# Mutating a minibinder against a bacterial rhodanese domain-containing protein

The target is a bacterial rhodanese domain-containing protein.

Target sequence: MSNFLFVLSKDDNEALTRCCQFAKIAHSKGHHVDMFFIDGGVAWANKKRDFDTKTVTGDCPNDYLPYIVENEIKIGICTPCAKNRNMDEAKFFSNMQLDGGPHLIDMATEAKVFNF

Starting binder sequence: NNLPPEVQRVLAQAREAAAQAKSQKMTQEEFDKESDRLIQRIVELLKQPGGPSQAQREAYFEAFFDVLMEGLDQ

This is the structural model for those sequences.
Amino acid sequence: MSNFLFVLSKDDNEALTRCCQFAKIAHSKGHHVDMFFIDGGVAWANKKRDFDTKTVTGDCPNDYLPYIVENEIKIGICTPCAKNRNMDEAKFFSNMQLDGGPHLIDMATEAKVFNF
Amino acid sequence: NNLPPEVQRVLAQAREAAAQAKSQKMTQEEFDKESDRLIQRIVELLKQPGGPSQAQREAYFEAFFDVLMEGLDQ
Repeated sequence: MSNFLFVLSKDDNEALTRCCQFAKIAHSKGHHVDMFFIDGGVAWANKKRDFDTKTVTGDCPNDYLPYIVENEIKIGICTPCAKNRNMDEAKFFSNMQLDGGPHLIDMATEAKVFNF
Repeated sequence: NNLPPEVQRVLAQAREAAAQAKSQKMTQEEFDKESDRLIQRIVELLKQPGGPSQAQREAYFEAFFDVLMEGLDQ
């Protein structure tokens, strides 16, 4: 069992799709998984966005994100990034919460990190 | 599991990247760039005519990630 940290930095549909796919794979194999959205990635902390647009490989965020939410895999949302974009916490999924760089660094020192 | 030779070559490169990252011969930034490059190689293979069933998409990316996990644990 290992610790994995999947960090999403882009407002990009394919990046979100791969990030969630790999997080699902790691969790389904019994590893501990944390996720963190920073920079443009915080735009996905909005349950009203479109999660059904298919990537060029035919999958979409909704192929994987429901697993992430249902298993309560925590997603830290960068507070200054979210404030700069006027993000609305009422639109967060239930597993998303505002979080900061100190905690991100603590997780990263104990985890294998994948950046998207 | 009958992975195509081109997928097998990507997996070999992923294993090498994970080994270099584990031994600190590759920085996190270099590992991120190499991982992204290899993911895009898999994406290109999935675009082939008659290509991407859901099972093939899952198998290629799962095999890729398994190799990375194994190599980082070495």

All structures and binding outcomes here are computer predictions, not measurements.

## L72E

The first candidate mutates binder L72, a loop residue resting against target K112 and F114. The mutation seems to hurt predicted binding severely, so the starting design remains the parent sequence, meaning the best so far. No reliable binding pose emerges. Glutamate could pair with lysine, but it probably cannot replace leucine's nonpolar packing.

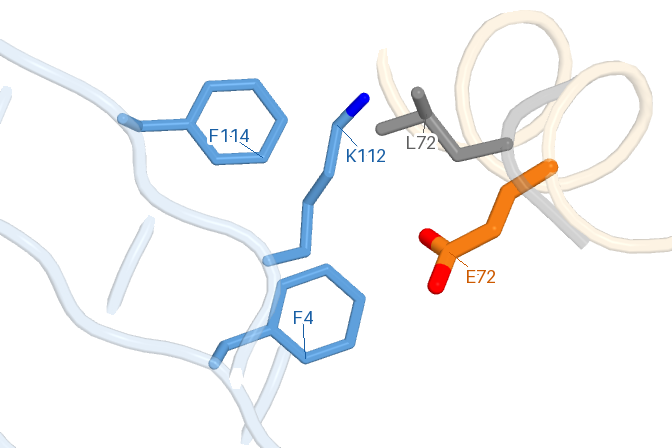
L72E beside target F4, K112 and F114, with the old side chain gray, the new one orange and target residues blue. Here and below, any dashes link polar atoms that lie close in one sampled model; a bond that most other predictions lack is treated as absent in the text.

## F65Y

Binder F65, in helix 3, nestles among target F4, F6, F22, I25, A26 and F114. With F65Y, predicted binding weakens sharply. The model finds no convincing pose, perhaps because the added hydroxyl needs space and a hydrogen-bond partner that this hydrophobic pocket does not offer.

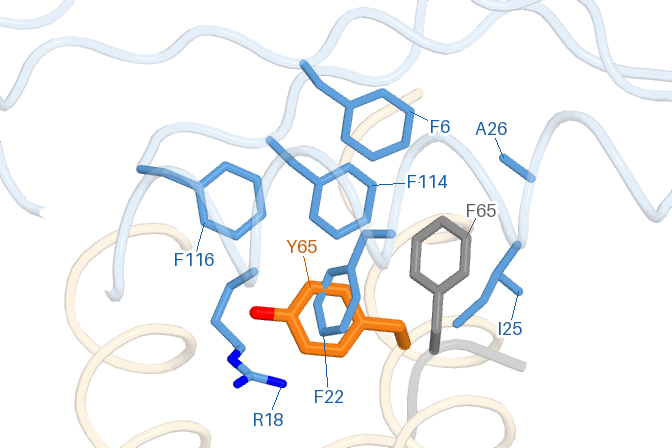
F65Y laid onto the parent's pose, amid target F6, F22, I25, A26 and F114.

## E58D

Binder E58, also in helix 3, has no stable contact with the target. Placed in the parent sequence, E58D shifts predicted binding favorably and is carried forward. Aspartate keeps the charge on a shorter side chain and only grazes target Y64, too little to explain the gain.

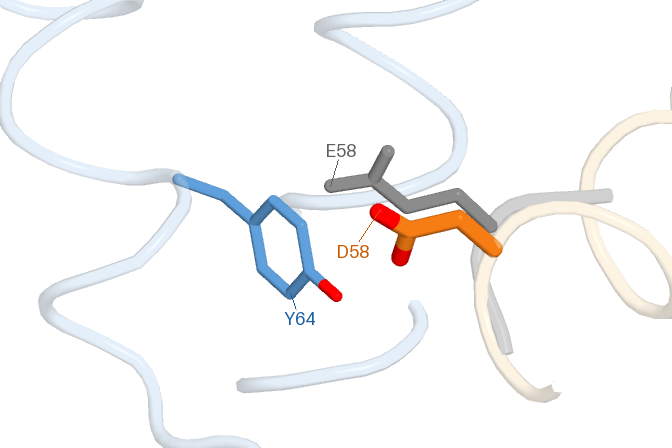
E58D near target Y64.

## Q74R

Q74 ends the binder chain and makes no lasting target contact. The model reports impaired binding for Q74R, which is dropped. Arginine adds a positive charge but finds no steady partner either, so the contacts leave the loss unexplained.

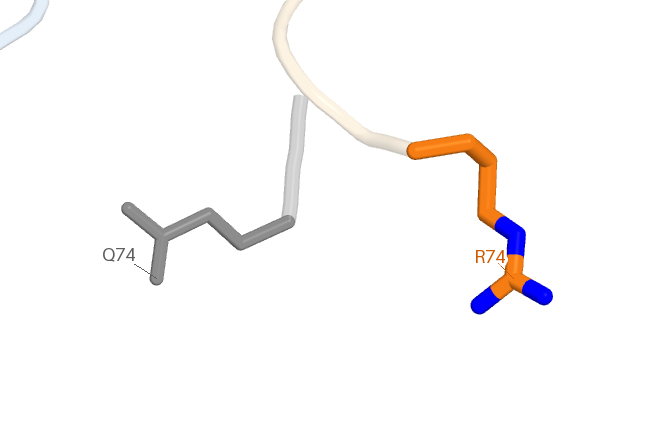
Q74R, with the old binder laid onto the new pose and no target residue close enough to draw.

## L72S

This candidate puts serine in place of the binder leucine lying on target K112 and F114. Predicted affinity is badly compromised, and the parent sequence stands. Again no dependable pose appears. Serine is small, polar and uncharged, which suggests that the missing hydrophobic surface matters even without an added charge.

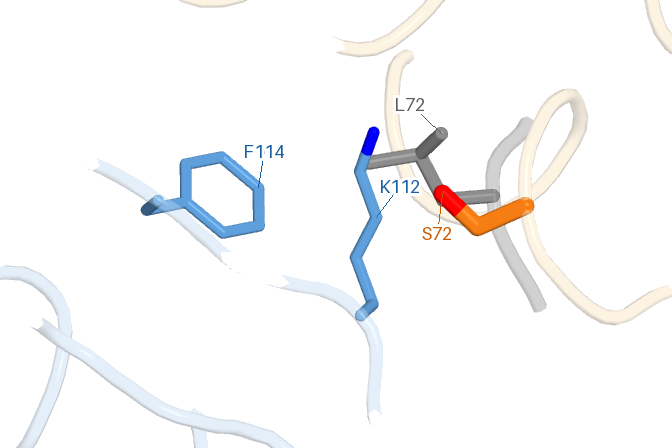
L72S beside target K112 and F114.

## E62D

Binder E62, in helix 3, forms a salt bridge with target K29. E62D seems to hurt modelled binding and is set aside. Aspartate loses the bridge and just brushes target I25, while binder F65 trades contact with target F22 for K29. One methylene shorter, the acid probably falls short of the lysine.

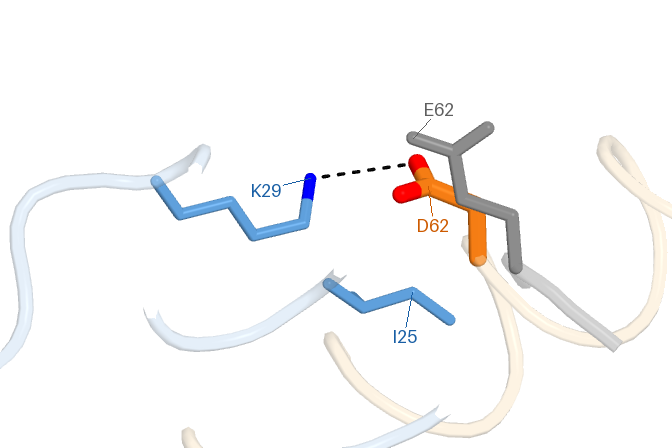
E62D with target I25 and K29.

## R41I

Binder R41 sits in helix 2, with no consistent target contact. With R41I, predicted binding improves, and this candidate becomes the parent sequence. Isoleucine does not engage the target either. An effect within the binder is possible, but the contacts give no explanation.

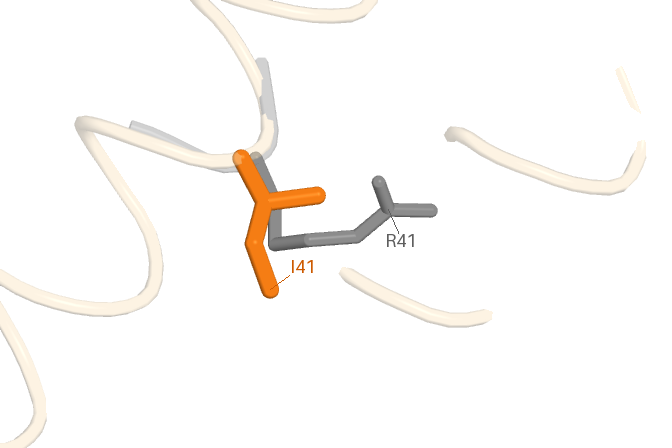
R41I, with no target residue within drawing range.

## L72V

Valine now replaces binder L72, the loop's contact with target K112 and F114. In the parent sequence, L72V shifts predicted binding very unfavorably and is discarded. As with glutamate and serine, the model cannot settle on a pose. Valine is hydrophobic but shorter, so the site appears to need leucine's reach and shape as well as its nonpolar character.

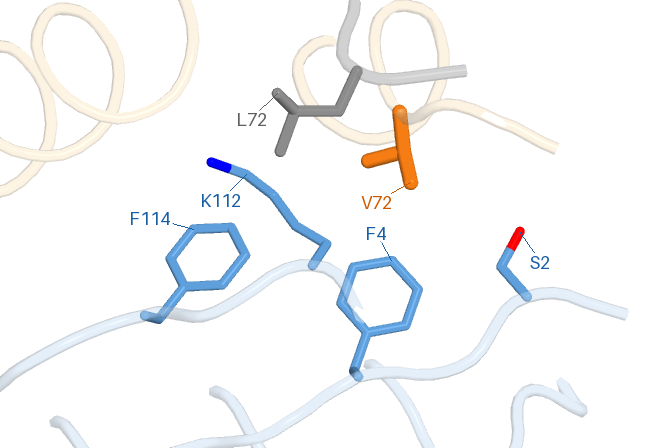
L72V near target S2, F4, K112 and F114.

## V43A

Binder V43, in helix 2, leans on T57 in a target loop. The model indicates impaired binding for V43A, so valine stays. Alanine only skims target V56 and T57, and although binder F61 now contacts target T57, that apparently does not make up for two lost methyl groups.

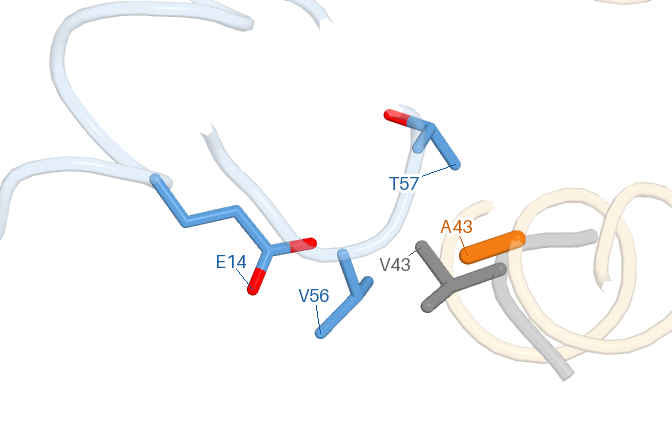
V43A with target E14, V56 and T57.

## F64I

Binder F64, in helix 3, lies against target F22. With isoleucine here, predicted affinity is improved, and F64I joins the parent sequence.

Isoleucine hardly meets target F22, but other contacts rearrange. Binder R57 gains a hydrogen bond to target Y64, and binder M69 gains a backbone hydrogen bond to target K112. Meanwhile binder Q28 loses its bond to the target V113 backbone, and binder F31 and D32 stop packing on target F114 and N115, respectively. The smaller side chain may let helix 3 seat better at the expense of the start of helix 2.

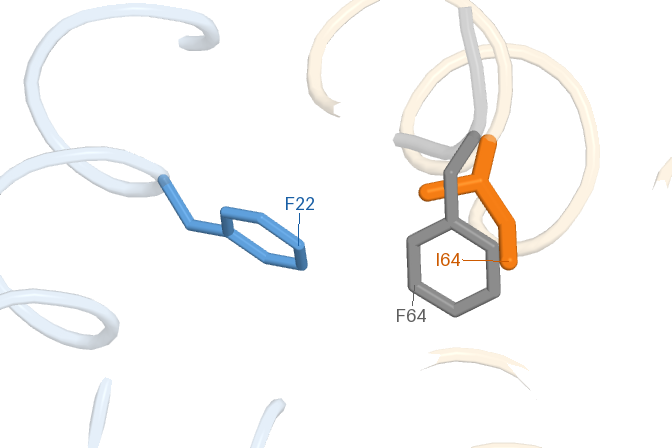
F64I beside target F22.

## S35L

Binder S35 is a small polar residue in helix 2, with no persistent target contact. S35L seems to hurt predicted binding greatly and is not kept.

Leucine does reach target F22, F114 and F116, and the lost contacts of binder Q28, F31 and D32 return. However, binder R57 loses its packing on target T57 and its bond to target Y64, and binder F65 leaves target F6. The added bulk may wedge helix 3 out of position, so new hydrophobic contacts need not be a net gain.

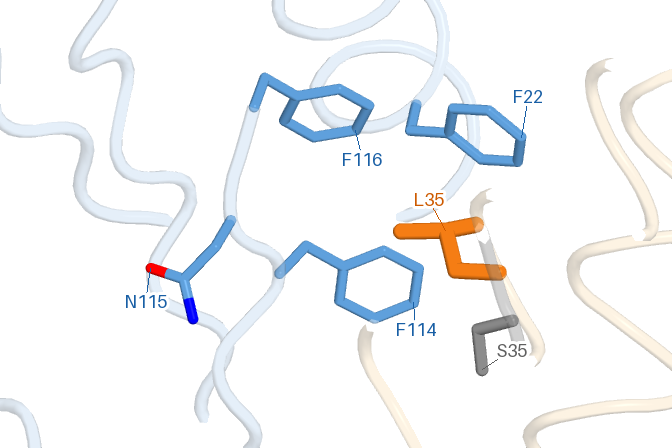
S35L with target F22, F114, N115 and F116.

## L68F

Binder L68, in helix 3, presses on target F114. With L68F, computed binding weakens, and leucine is retained. The ring still meets target F114, and binder Q28, F31 and D32 regain their contacts, but binder M69 and L72 lose their backbone hydrogen bonds to target K112. The larger side chain plausibly pushes this end of the binder away from the target strand.

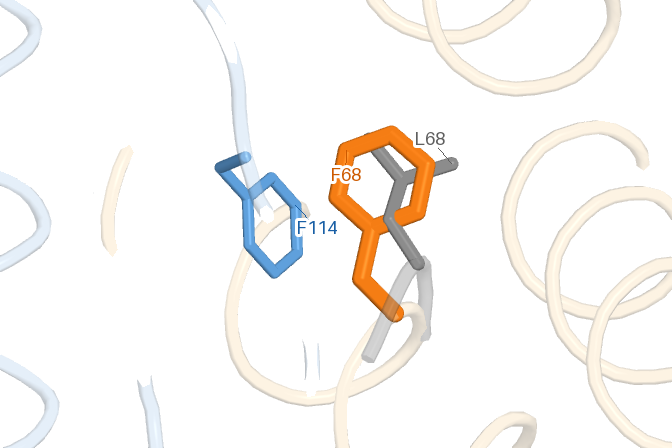
L68F against target F114.

## L46I

Binder L46, in helix 2, sits against target T57. Introduced into the parent sequence, L46I shifts predicted binding steeply downward and is rejected. Isoleucine still contacts target T57, but binder P52 no longer does, and binder R57 loses both its salt bridge to target D59 and its hydrogen bond to target Y64. Branching closer to the backbone probably disturbs the fit around this target loop.

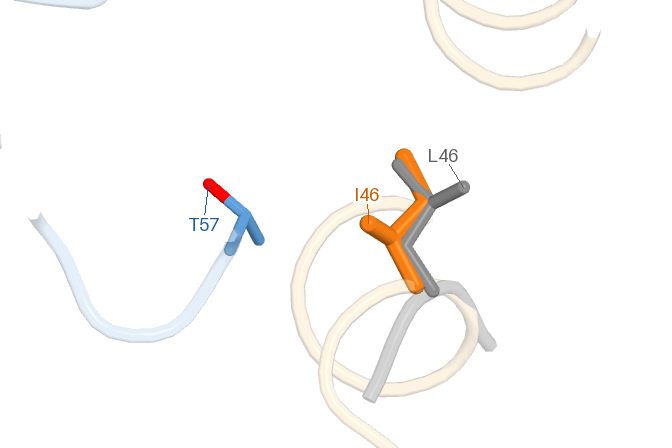
L46I beside target T57.

## E16Q

Binder E16, in helix 1, has no regular contact with the target. The model shows essentially unaltered binding for E16Q, and the parent sequence is unchanged. Glutamine also stays clear of the target, so this charge likely matters little.

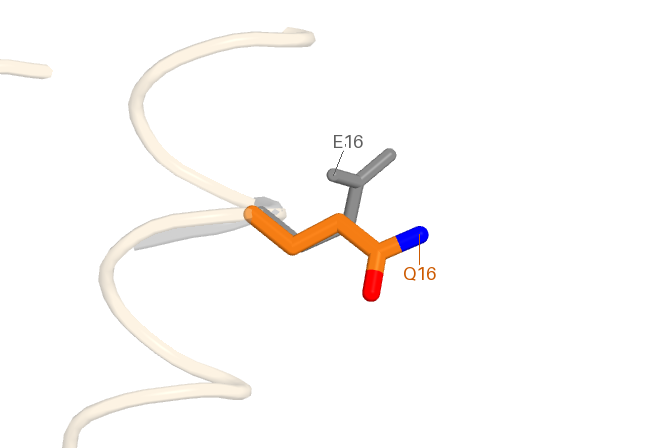
E16Q, with no target residue near enough to show.

## F61D

Binder F61, in helix 3, covers R18, Q21 and F22 on a target helix. With aspartate here, predicted affinity is heavily compromised, and the mutation is dropped. No trustworthy pose results. An acid might pair with target R18, but it probably cannot replace the ring's broad packing surface.

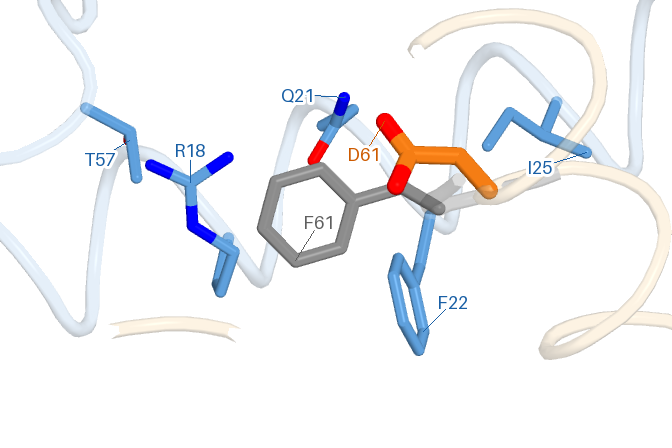
F61D laid onto the parent's pose, near target R18, Q21, F22, I25 and T57.

## K25R

Binder K25 occupies a loop and makes no sustained target contact. K25R seems not to matter for predicted binding, so lysine stays. Arginine keeps the positive charge and likewise has no steady target partner.

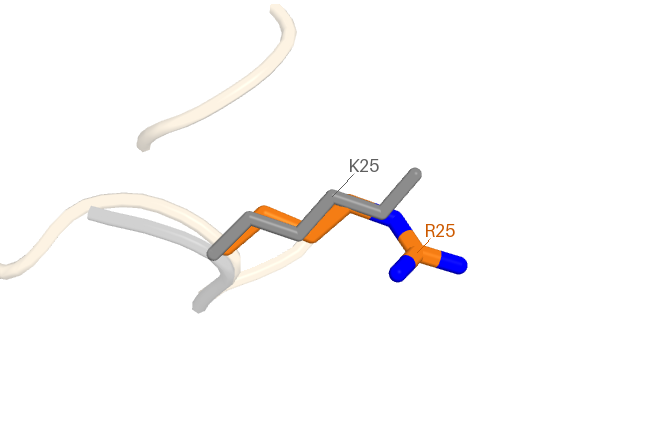
K25R, with no target residue close enough to draw.

## The resulting design

The best design carries R41I, E58D and F64I. It is predicted to bind far better than the starting design, and its interface is modelled with confidence.

Final binder sequence: NNLPPEVQRVLAQAREAAAQAKSQKMTQEEFDKESDRLIQIIVELLKQPGGPSQAQRDAYFEAIFDVLMEGLDQ

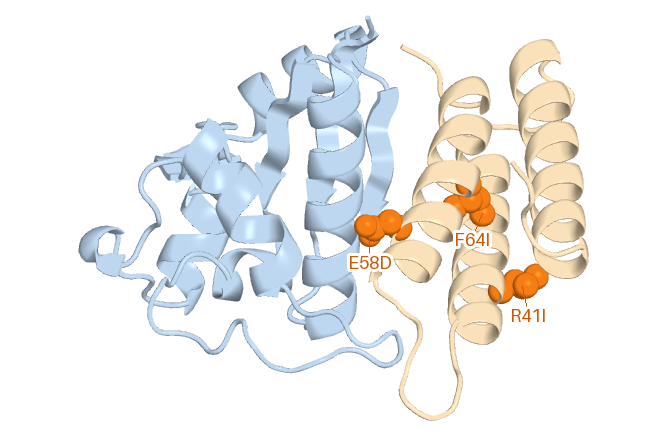
The final complex, with the target pale blue, the binder pale orange and the side chains that differ from the start as orange spheres.

## What the predictions favor

The predictions favor a hydrophobic face centered on binder helix 3. Phenylalanine at 65 fills the pocket around target F4, F6 and F22, and phenylalanine at 61 covers the neighboring target helix. Leucines at 68 and 72 lie on target F114, while binder residues 69 and 72 make backbone hydrogen bonds to target K112.

Around target T57, the favored binder residues are valine at 43 and leucine at 46, with R57 reaching target D59 and Y64. Binder position 62 needs an acid long enough to meet target K29. Isoleucine at 41 and 64 and aspartate at 58 are also preferred, although they contact the target little or not at all.

The changes to avoid in the binder are polar groups at 61 or 65, polar or shorter side chains at 72, shortening at 43 or 62, isoleucine at 46, and extra bulk at 35 or 68.